# Fitting an antibody to the helix and strands of ClpS

An arginine sits partway along one helix of ClpS, with an aspartate beside it and a glutamate a turn away, so opposite charges crowd one small patch. The target here was this ATP-dependent Clp protease adaptor, from an unclassified Bradyrhizobium, and the binder was an antibody Fv. Nothing was measured: every structure and outcome is a prediction.

Target sequence, possibly a single domain: MLEVLVFNDDVTPMDFVVNVLERVFGKSRDEAIKIMLEAHHDGQASCGVYAETHARDLASRAKVCAEQAGHPLKFSVAKATPSG

Starting antibody: VH: DVQLQESGPSLVKPSQTLSLTCSVTGDSVTSGSWSWIRKFPGNRLEYMGYVFRDGFTVYNPSLKSRISITRDTSKNQYYLDLNSVTTEDTATYYCANDDLDYWGQGTLVTVSA VL: DIVLTQSPATLSVTPGNSVSLSCRASQSVYDELHWYQQKSHESPRLLIKYIDELESGIPSRFRGRGRGTRFRLSINSVETEDFGMYFCQQDSLVPYTFGGGTKLEIK

The two are predicted to dock like this:
């Protein structure tokens, strides 16, 4: 299982972040807003935990969306680690 | 096991379109995501782009005006088209899956008048 | 674009000795750093994914470590089959990029 993270930046419009979370990750609007605000406050937020191939595909699509829109919004895939 | 094999011309003239085929066996072209990578003389690797399992494409911005990656699900193949080539496009071209853990054998394409 | 700088460009080693290869990123790639081996007349082969996760079928003498912008690939007790090119690769930021490679050759 891999986690997809989204990172805060001070340039990307908040509504763009919400739209990517809705379109690519299938989040409800309320969930997407919550994740966007968490990234804003904490510097990063989880978009979810997925099977490896699915996580990589979602992250890749999100990275392309940001690049095509000309925004510095970053996503990454990381090994899911137990809290602890 | 997934296997990939490139096919296409070994020589292309400048200004023409380089067209390559990747044949996929051991998996469906629609159940995975598939990449094109090239290796220039001097061992420099360049990630060119990929096609997502639903047909969505991702291209290296440096190639975006010239590159097209497509699929034919009935033949279980995906394709690279690179327009308006120059001698600087001479390279060994590889197809690979998205994770880059399965690669084709590579095909050398020379662009020369 | 994220530039991956590999050093040294060439590393000569006697089989049985251990080596360490360096990859430095121009900005953080988080955990999205992977290592490939390419032998003469062969395609690249994935060795290590996500910094330190050994790909299935790869011998345990290969080991990755690092974080952020600085990464290393170690080979304990190099075998004759290990000679060839080694590349790091990032998929943190589009466009995805490869390092320039390190050639591991017999001393």
């Amino acid at each position: 299982m891999l986690e997809v993270l989204v990172f805060n930046d001070d340039v990307t419009p908040m509504d763009f972040v919400v739209n990517v979370l809705e379109r690519v990750f299938g989040k409800s609007r309320d969930e997407a807003i919550k994740i966007m605000l968490e990234a804003h406050h904490d510097g990063q937020a989880s978009c979810g935990v997925y099977a490896e191939t699915h996580a990589r595909d979602l992250a890749s699509r999100a990275k392309v969306c940001a690049e095509q829109a000309g925004h510095p919004l970053k996503f990454s895939v990381a090994k899911a680690t137990p809290s602890g | 096991d997934v296997q990939l094999q490139e096919s296409g011309p070994s020589l292309v003239k400048p200004s023409q379109t380089l067209s390559l085929t990747c044949s996929v066996t051991g998996d469906s072209v629609t159940s995975g995501s598939w990449s094109w990578i090239r290796k220039f003389p001097g061992n420099r690797l360049e990630y060119m782009g990929y096609v997502f399992r639903d047909g969505f494409t991702v291209y290296n911005p440096s190639l975006k005006s010239r590159i097209s990656i497509t699929r034919d699900t009935s033949k279980n193949q995906y394709y690279l088209d690179l327009n308006s080539v120059t001698t600087e496009d001479t390279a060994t071209y590889y197809c690979a899956n998205d994770d880059l853990d399965y690669w084709g054998q590579g095909t050398l394409v020379t662009v020369s008048a | 674009d994220i530039v991956l700088t590999q050093s040294p460009a060439t590393l000569s080693v006697t089989p049985g000795n251990s080596v360490s290869l360096s990859c430095r990123a121009s900005q953080s790639v988080y955990d999205e750093l992977h290592w490939y081996q390419q032998k003469s007349h062969e395609s690249p082969r994935l060795l290590i994914k996500y910094i330190d996760e050994l790909e299935s079928g790869i011998p345990s003498r290969f080991r990755g470590r690092g974080r952020g912008t600085r990464f290393r690939l170690s080979i304990n007790s190099v075998e004759t089959e290990d000679f060839g090119m080694y590349f790091c690769q990032q998929d943190s930021l589009v466009p995805y990029t490869f390092g320039g490679g390190t050639k591991l050759e017999i001393k």

Numbering runs sequentially along each chain. Antibody residues carry a VH or VL label, and unlabelled residues belong to the target. Each variant was built on and compared with the working design, the best so far. The starting antibody had no reliable predicted binding position.

## The VL loops and VH CDR2

The first variant made four VL mutations: E to Y at position 32, D to W at 52, S to W at 92 and Y to T at 96. It came out behind in the prediction. Neither it nor the start docked convincingly, so contacts could not explain the difference.

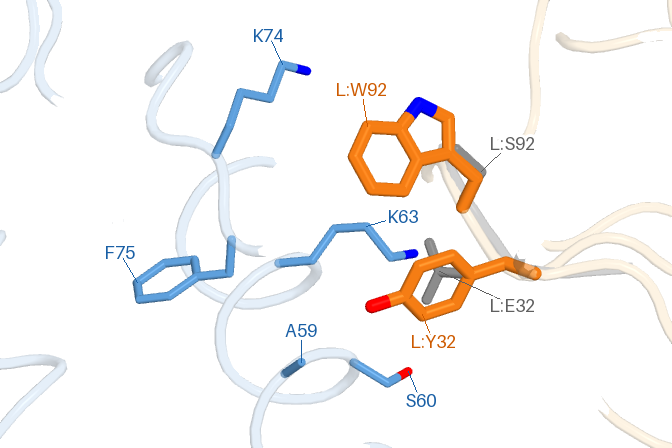
VL E to Y at 32 and S to W at 92 near K63, K74 and F75, with the old binder laid onto the new pose, old side chains gray, new ones orange and target residues blue. Throughout, dashed lines are the polar contacts of just the one model drawn; the text goes by what most predictions agree on, which may be fewer bonds.

Next came VL E to Q at position 53, S to D at 92 and V to L at 94. This variant also finished behind the start, again without a dependable pose to interpret.

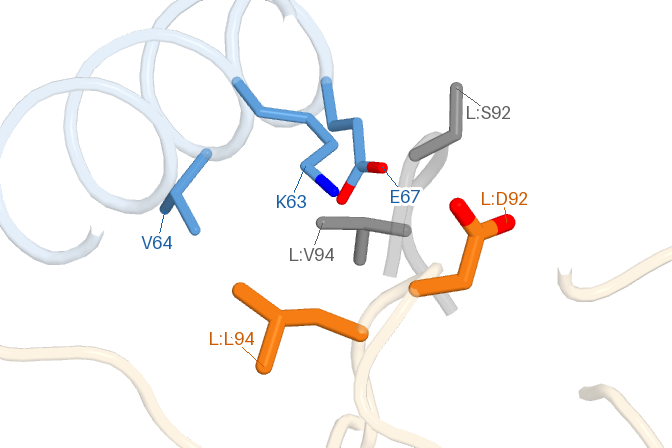
VL V to L at 94 and S to D at 92, with K63, V64 and E67.

VH F to L at position 56 and V to A at 58, together with VL V to L at 94, came out ahead and became the working design. A credible pose appeared. All three new side chains lay against V64, and VL L94 also reached K63 and E67. An exposed valine plausibly suits such nonpolar neighbours, although VL L94 had not been enough in the previous combination.

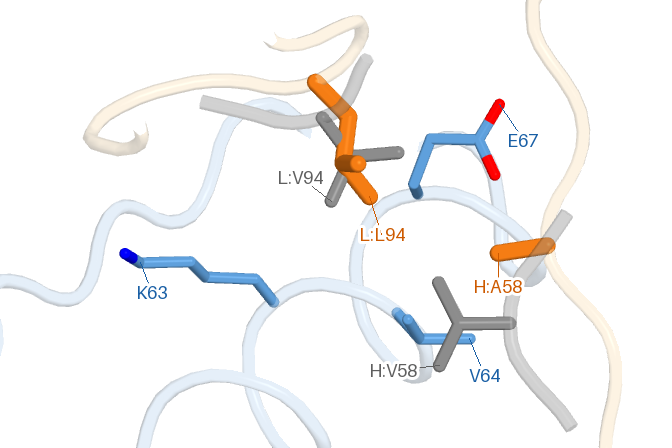
VL V to L at 94 and VH V to A at 58, with K63, V64 and E67.

## VL CDR3 and the strand at K74 to S76

Changing VL S to N at position 92 and L to S at 93 put the next variant ahead, and both mutations were kept. VL S92 had only grazed K63 and F75. The asparagine hydrogen-bonded to S76 and, through backbone, to K63, while VL 93 remained at the fringe of K74. The new bonds may have outweighed the packing lost by VH F52 on S60 and V64 and by VL K49 on E52.

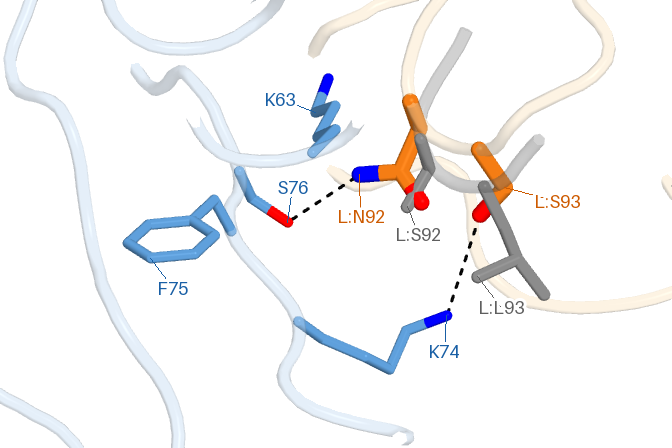
VL S to N at 92 and L to S at 93, with K63, K74, F75 and S76.

VH T to L at position 57 with VL N to D at 92 fell far behind in the prediction. VH T57 had only skimmed V64 and Q68, whereas VL N92 had bonded to K63 and S76. No reliable pose remained, and either mutation could have been responsible.

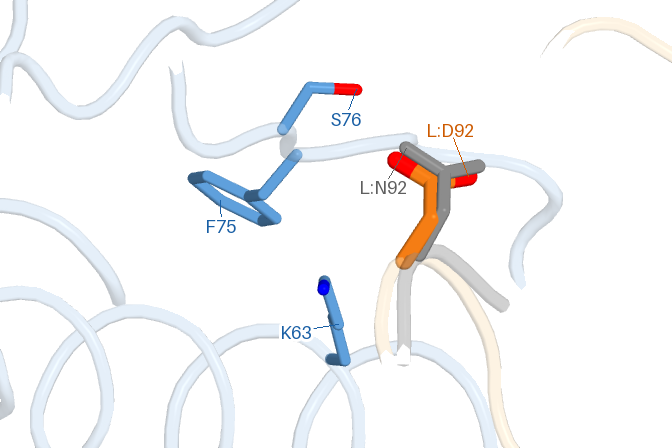
VL N to D at 92 by K63, F75 and S76, with the variant laid onto the earlier pose.

Another variant combined VH F to S at position 52, T to I at 57 and D to P at 99 with VL N to D at 92. It too landed far behind. It gave up an aromatic ring resting on D57 and R61 and altered VL 92 again, but it docked too uncertainly to show what mattered.

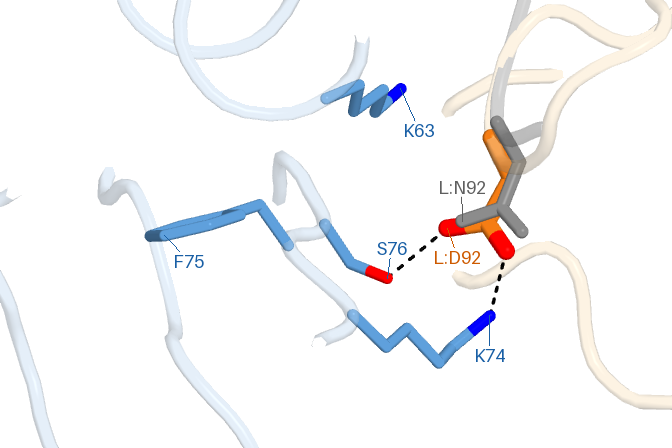
VL N to D at 92, with K63, K74, F75 and S76.

## The charged helix and its neighbours

VH R to H at position 53 and D to P at 98, plus VL L to I at 94, came out ahead, and all three were carried forward. VH 53 traded a salt bridge with D57 for a light touch on R61. Proline at VH 98 lost a backbone hydrogen bond to R56 but removed a negative charge near D57, which may have eased repulsion. VH D99 picked up a backbone bond to R56, and VH F52 regained S60 and V64. VL I94 kept K63 and V64 while leaving E67.

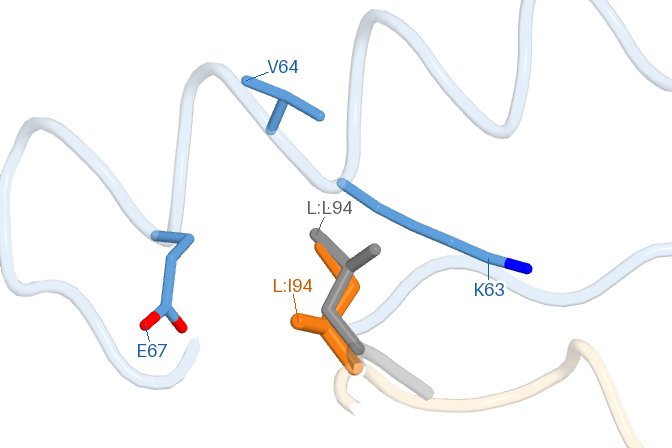
VL L to I at 94, with K63, V64 and E67.

With VH F to D at position 52, VL D to E at 31 and VL N to Y at 92, the design came out behind. VH 52 exchanged packing on S60, R61 and V64 for a salt bridge with R61, which also placed its charge near D57. VL 31 held A78 and the K79 backbone as before. VL Y92 lay across K74, F75 and S76 but lacked the asparagine's hydrogen bonds to K74 and S76. Either trade could have been costly.

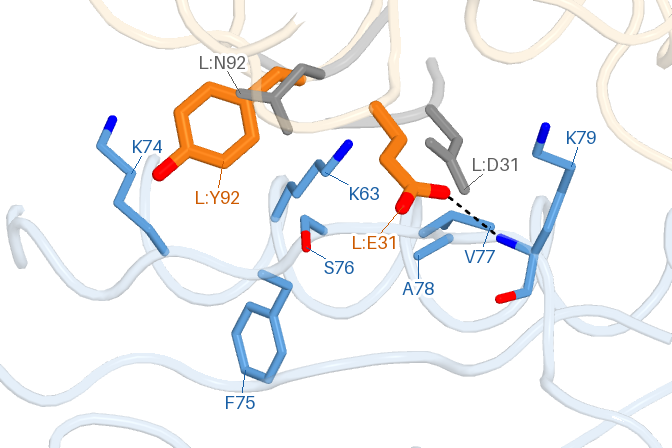
VL N to Y at 92 and D to E at 31, with K63 and the stretch from K74 to K79.

The prediction placed VH D to Q at position 54, with VL D to N at 31, E to D at 32 and K to L at 49, far behind. The pose became unreliable. VH D54 had paired with R61 and VL K49 with E52, and neutral replacements cannot form salt bridges. VL D31 had held A78 and K79. VL E32 had reached both K63 and the V77 backbone, a span the shorter aspartate might not manage.

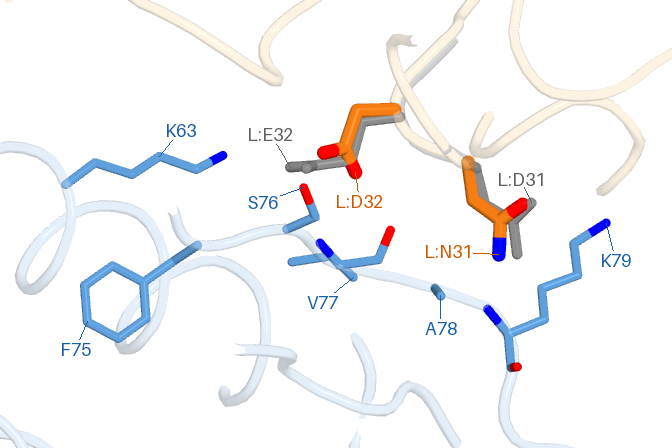
VL E to D at 32 and D to N at 31 by K63 and F75 to K79, with the variant laid onto the earlier pose.

VH F to S at position 52 and D to N at 99, with VL N to D at 92 and S to L at 93, ended up behind. VH S52 let go of the helix, though VH S33 and VH Y50 gained hydrogen bonds at S60. VH N99 still bonded to T53 and R56 but lost the R56 salt bridge, and VL L93 lost the serine's bond to K74. VL D92 kept its bonds to K63 and S76 and formed a salt bridge with K74, so aspartate could fit there.

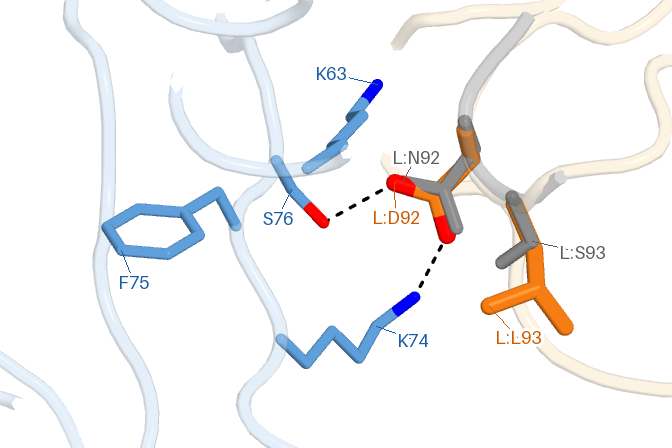
VL N to D at 92 and S to L at 93, with K63, K74, F75 and S76.

Four mutations then restored starting residues: VH L to F at position 56 and P to D at 98, and VL N to S at 92 and S to L at 93. The variant came out behind. VH F56 added R61 to its packing on V64, but VH D98, while regaining its backbone bond to R56, again sat near the like-charged D57. VL 92 and 93 lost their hydrogen bonds, and a new one from VL Q27 to K74 apparently did not compensate.

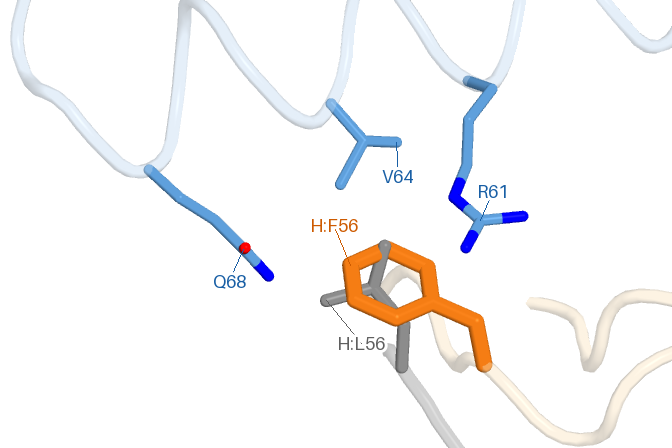
VH L to F at 56, with R61, V64 and Q68.

## VL CDR2 and the patch around E52 and R56

Three VL mutations, K to R at position 49, Y to Q at 50 and N to R at 92, left the design behind in the prediction. VL K49 had paired with E52, but the arginine lay against the positive R56, and the salt bridge from VL D91 to R56 disappeared. VL Q50 bonded to the V77 backbone in place of the tyrosine's contacts with L2, E52 and K79. VL R92 packed against F7 and K74 and kept the S76 bond, but lost those to K63 and K74. Crowding R56 with positive charge was a plausible cost.

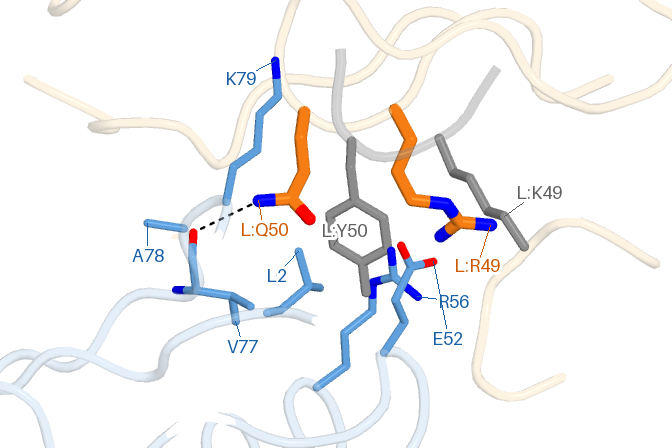
VL Y to Q at 50 and K to R at 49, with L2, E52, R56 and V77 to K79.

A variant with VH Y to V at position 50, D to A at 54 and D to F at 99, plus VL I to L at 94, came out far behind. VH 50 lost its faint contact with S60 and V64, and VH A54 lost the R61 salt bridge. VH F99 leaned on E52 and R56 without the aspartate's bonds to T53 and R56. VL 94 kept its partners, so suspicion fell mainly on removing the acids that faced the two arginines.

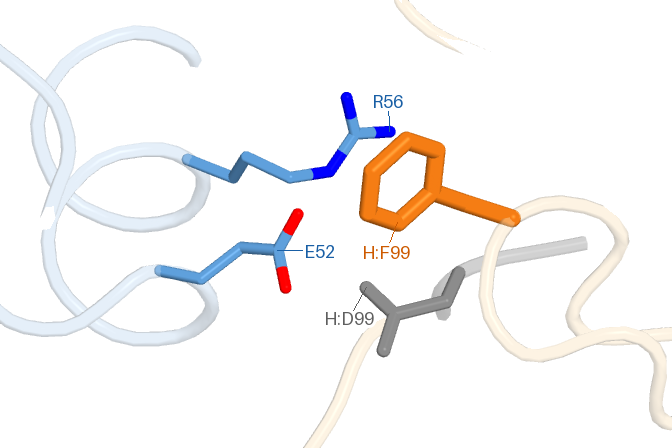
VH D to F at 99 by E52 and R56, with the old binder laid onto the new pose.

VL E to Q at position 53 with VL N to D at 92 dropped far behind. Docking became uncertain, even though the glutamine removed a negative charge near E52. VL N92 had bonded to K63, K74 and S76, but aspartate had preserved similar contacts in an earlier variant, so the contacts left this result unexplained.

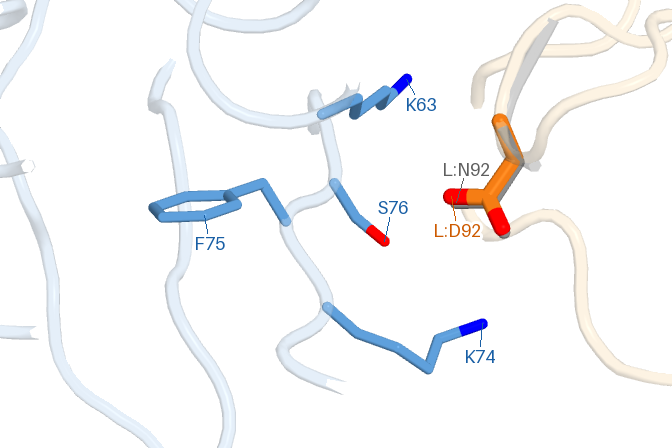
VL N to D at 92 by K63 and K74 to S76, with the variant laid onto the earlier pose.

Far behind in the prediction was the outcome for VH Y to I at position 50 with VL D to N at 31 and Y to K at 50. No trustworthy pose emerged. VH Y50 had only brushed the helix, while VL D31 had held A78 and K79, and VL Y50 had covered L2 and E52. A lysine at VL 50 would offer less flat surface and bring positive charge toward R56 and K79, which may have hurt.

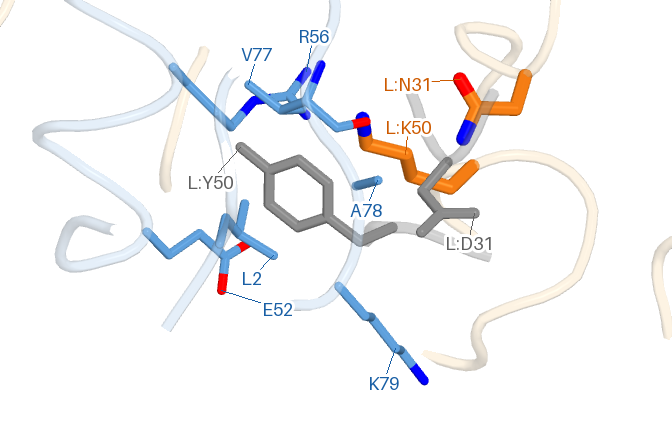
VL Y to K at 50 and D to N at 31, with L2, E52, R56 and V77 to K79.

## The contacts around D57

VH H to Y at position 53 and P to K at 98, with VL I to A at 51, came out far behind. VH 53 and 98 had only grazed R61 and R56. Now the tyrosine rested on D57 and the lysine formed a salt bridge with it, while VL 51 lost its slight contact with K79. The pose shifted, however: VH L56 left V64, and VH D99 lost hydrogen bonds to T53 and R56 and approached D57. The new ion pair seemed a poor return for that disruption.

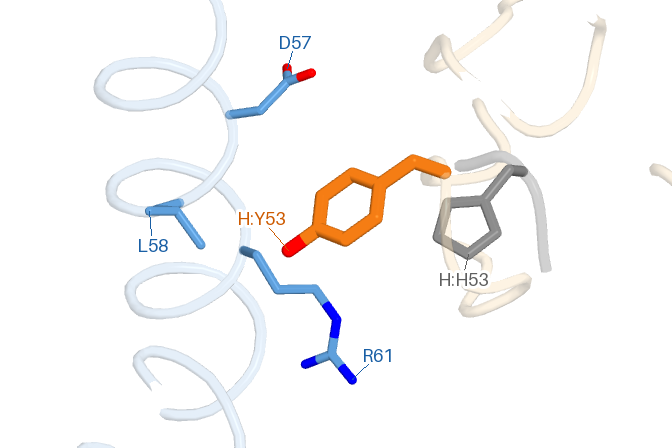
VH H to Y at 53, with D57, L58 and R61.

VH G to E at position 32, joined by VL Y to R at 50, D to N at 52 and I to L at 94, also finished far behind. There was no reliable pose. The old one suggested several risks: an acid replacing a glycine beside D57, an arginine replacing the ring on L2, and the loss of the salt bridge from VL D52 to K79. Leucine at VL 94 had previously packed on K63 and V64 much as isoleucine did.

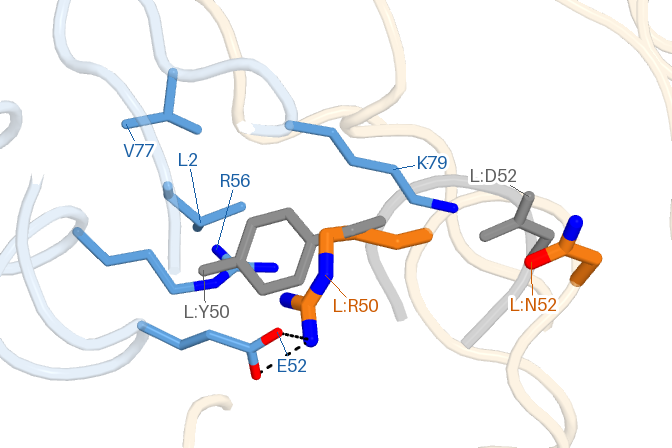
VL Y to R at 50 and D to N at 52, with L2, E52, R56, V77 and K79.

VH F to S at position 52, P to Y at 98 and D to E at 99, together with VL D to E at 91, came out ahead and became the working design. VH S52 gave up the ring's packing and only grazed R61. VH Y98 settled against S60, where the proline had not reached, and VH Y50 and VH H53 gained hydrogen bonds to S60 and D57. VH E99 packed on R56 without the aspartate's polar bonds, and VL N92 lost its bond to S76. VL E91 kept the R56 salt bridge and the backbone bond to K63. Serine at VH 52 had appeared in two losing variants, so it may have depended on these partners, perhaps with the tyrosine taking over at S60.

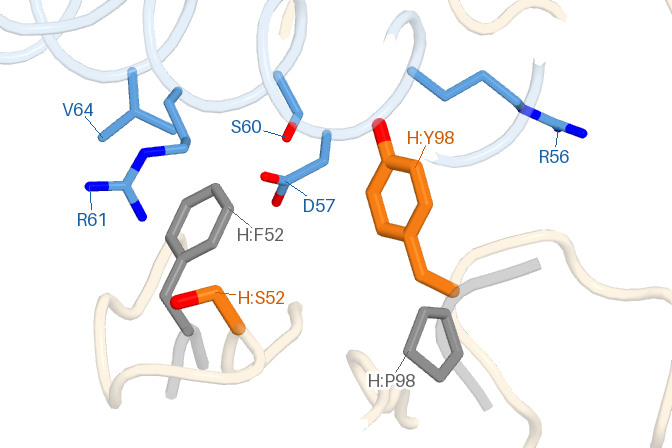
VH F to S at 52 and P to Y at 98, with R56, D57, S60, R61 and V64.

## The whole interface

That variant was the best overall, far ahead of the start in the prediction and with a confidently modelled interface.

Final antibody: VH: DVQLQESGPSLVKPSQTLSLTCSVTGDSVTSGSWSWIRKFPGNRLEYMGYVSHDGLTAYNPSLKSRISITRDTSKNQYYLDLNSVTTEDTATYYCANYELDYWGQGTLVTVSA VL: DIVLTQSPATLSVTPGNSVSLSCRASQSVYDELHWYQQKSHESPRLLIKYIDELESGIPSRFRGRGRGTRFRLSINSVETEDFGMYFCQQENSIPYTFGGGTKLEIK

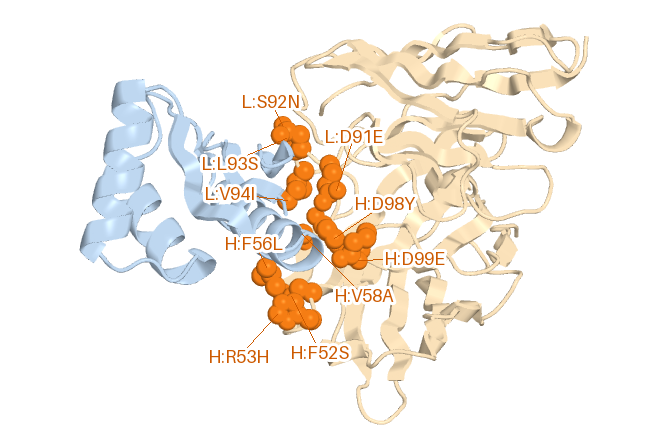
The final complex, with the target pale blue, the binder pale orange and side chains that differ from the start as orange spheres.

Because mutations always came in groups, the lessons for individual positions are inferences. The predictions favored acids facing the target's basic residues: VL E91 at R56, VH D54 at R61, VL E32 at K63 and VL D52 at K79. VL K49 supplied the opposite charge for E52.

Between these pairs, they favored nonpolar side chains on the helix, with VL I94 against K63 and V64 and VH L56 against R61. Tyrosines covered other surfaces: VH Y98 at S60, VL Y30 at F7 and S76, and VL Y50 at L2, R56 and V77. Hydrogen-bonding side chains suited VL 92 beside K74, VH 50 beside S60 and VH 53 beside D57.

The predictions weighed against combinations that put an acid close to D57, crowded R56 with positive charge, replaced VL Y50 or VL N92, or removed the acids paired with R61 and K79. A new salt bridge was not enough when the surrounding packing and hydrogen bonds were lost.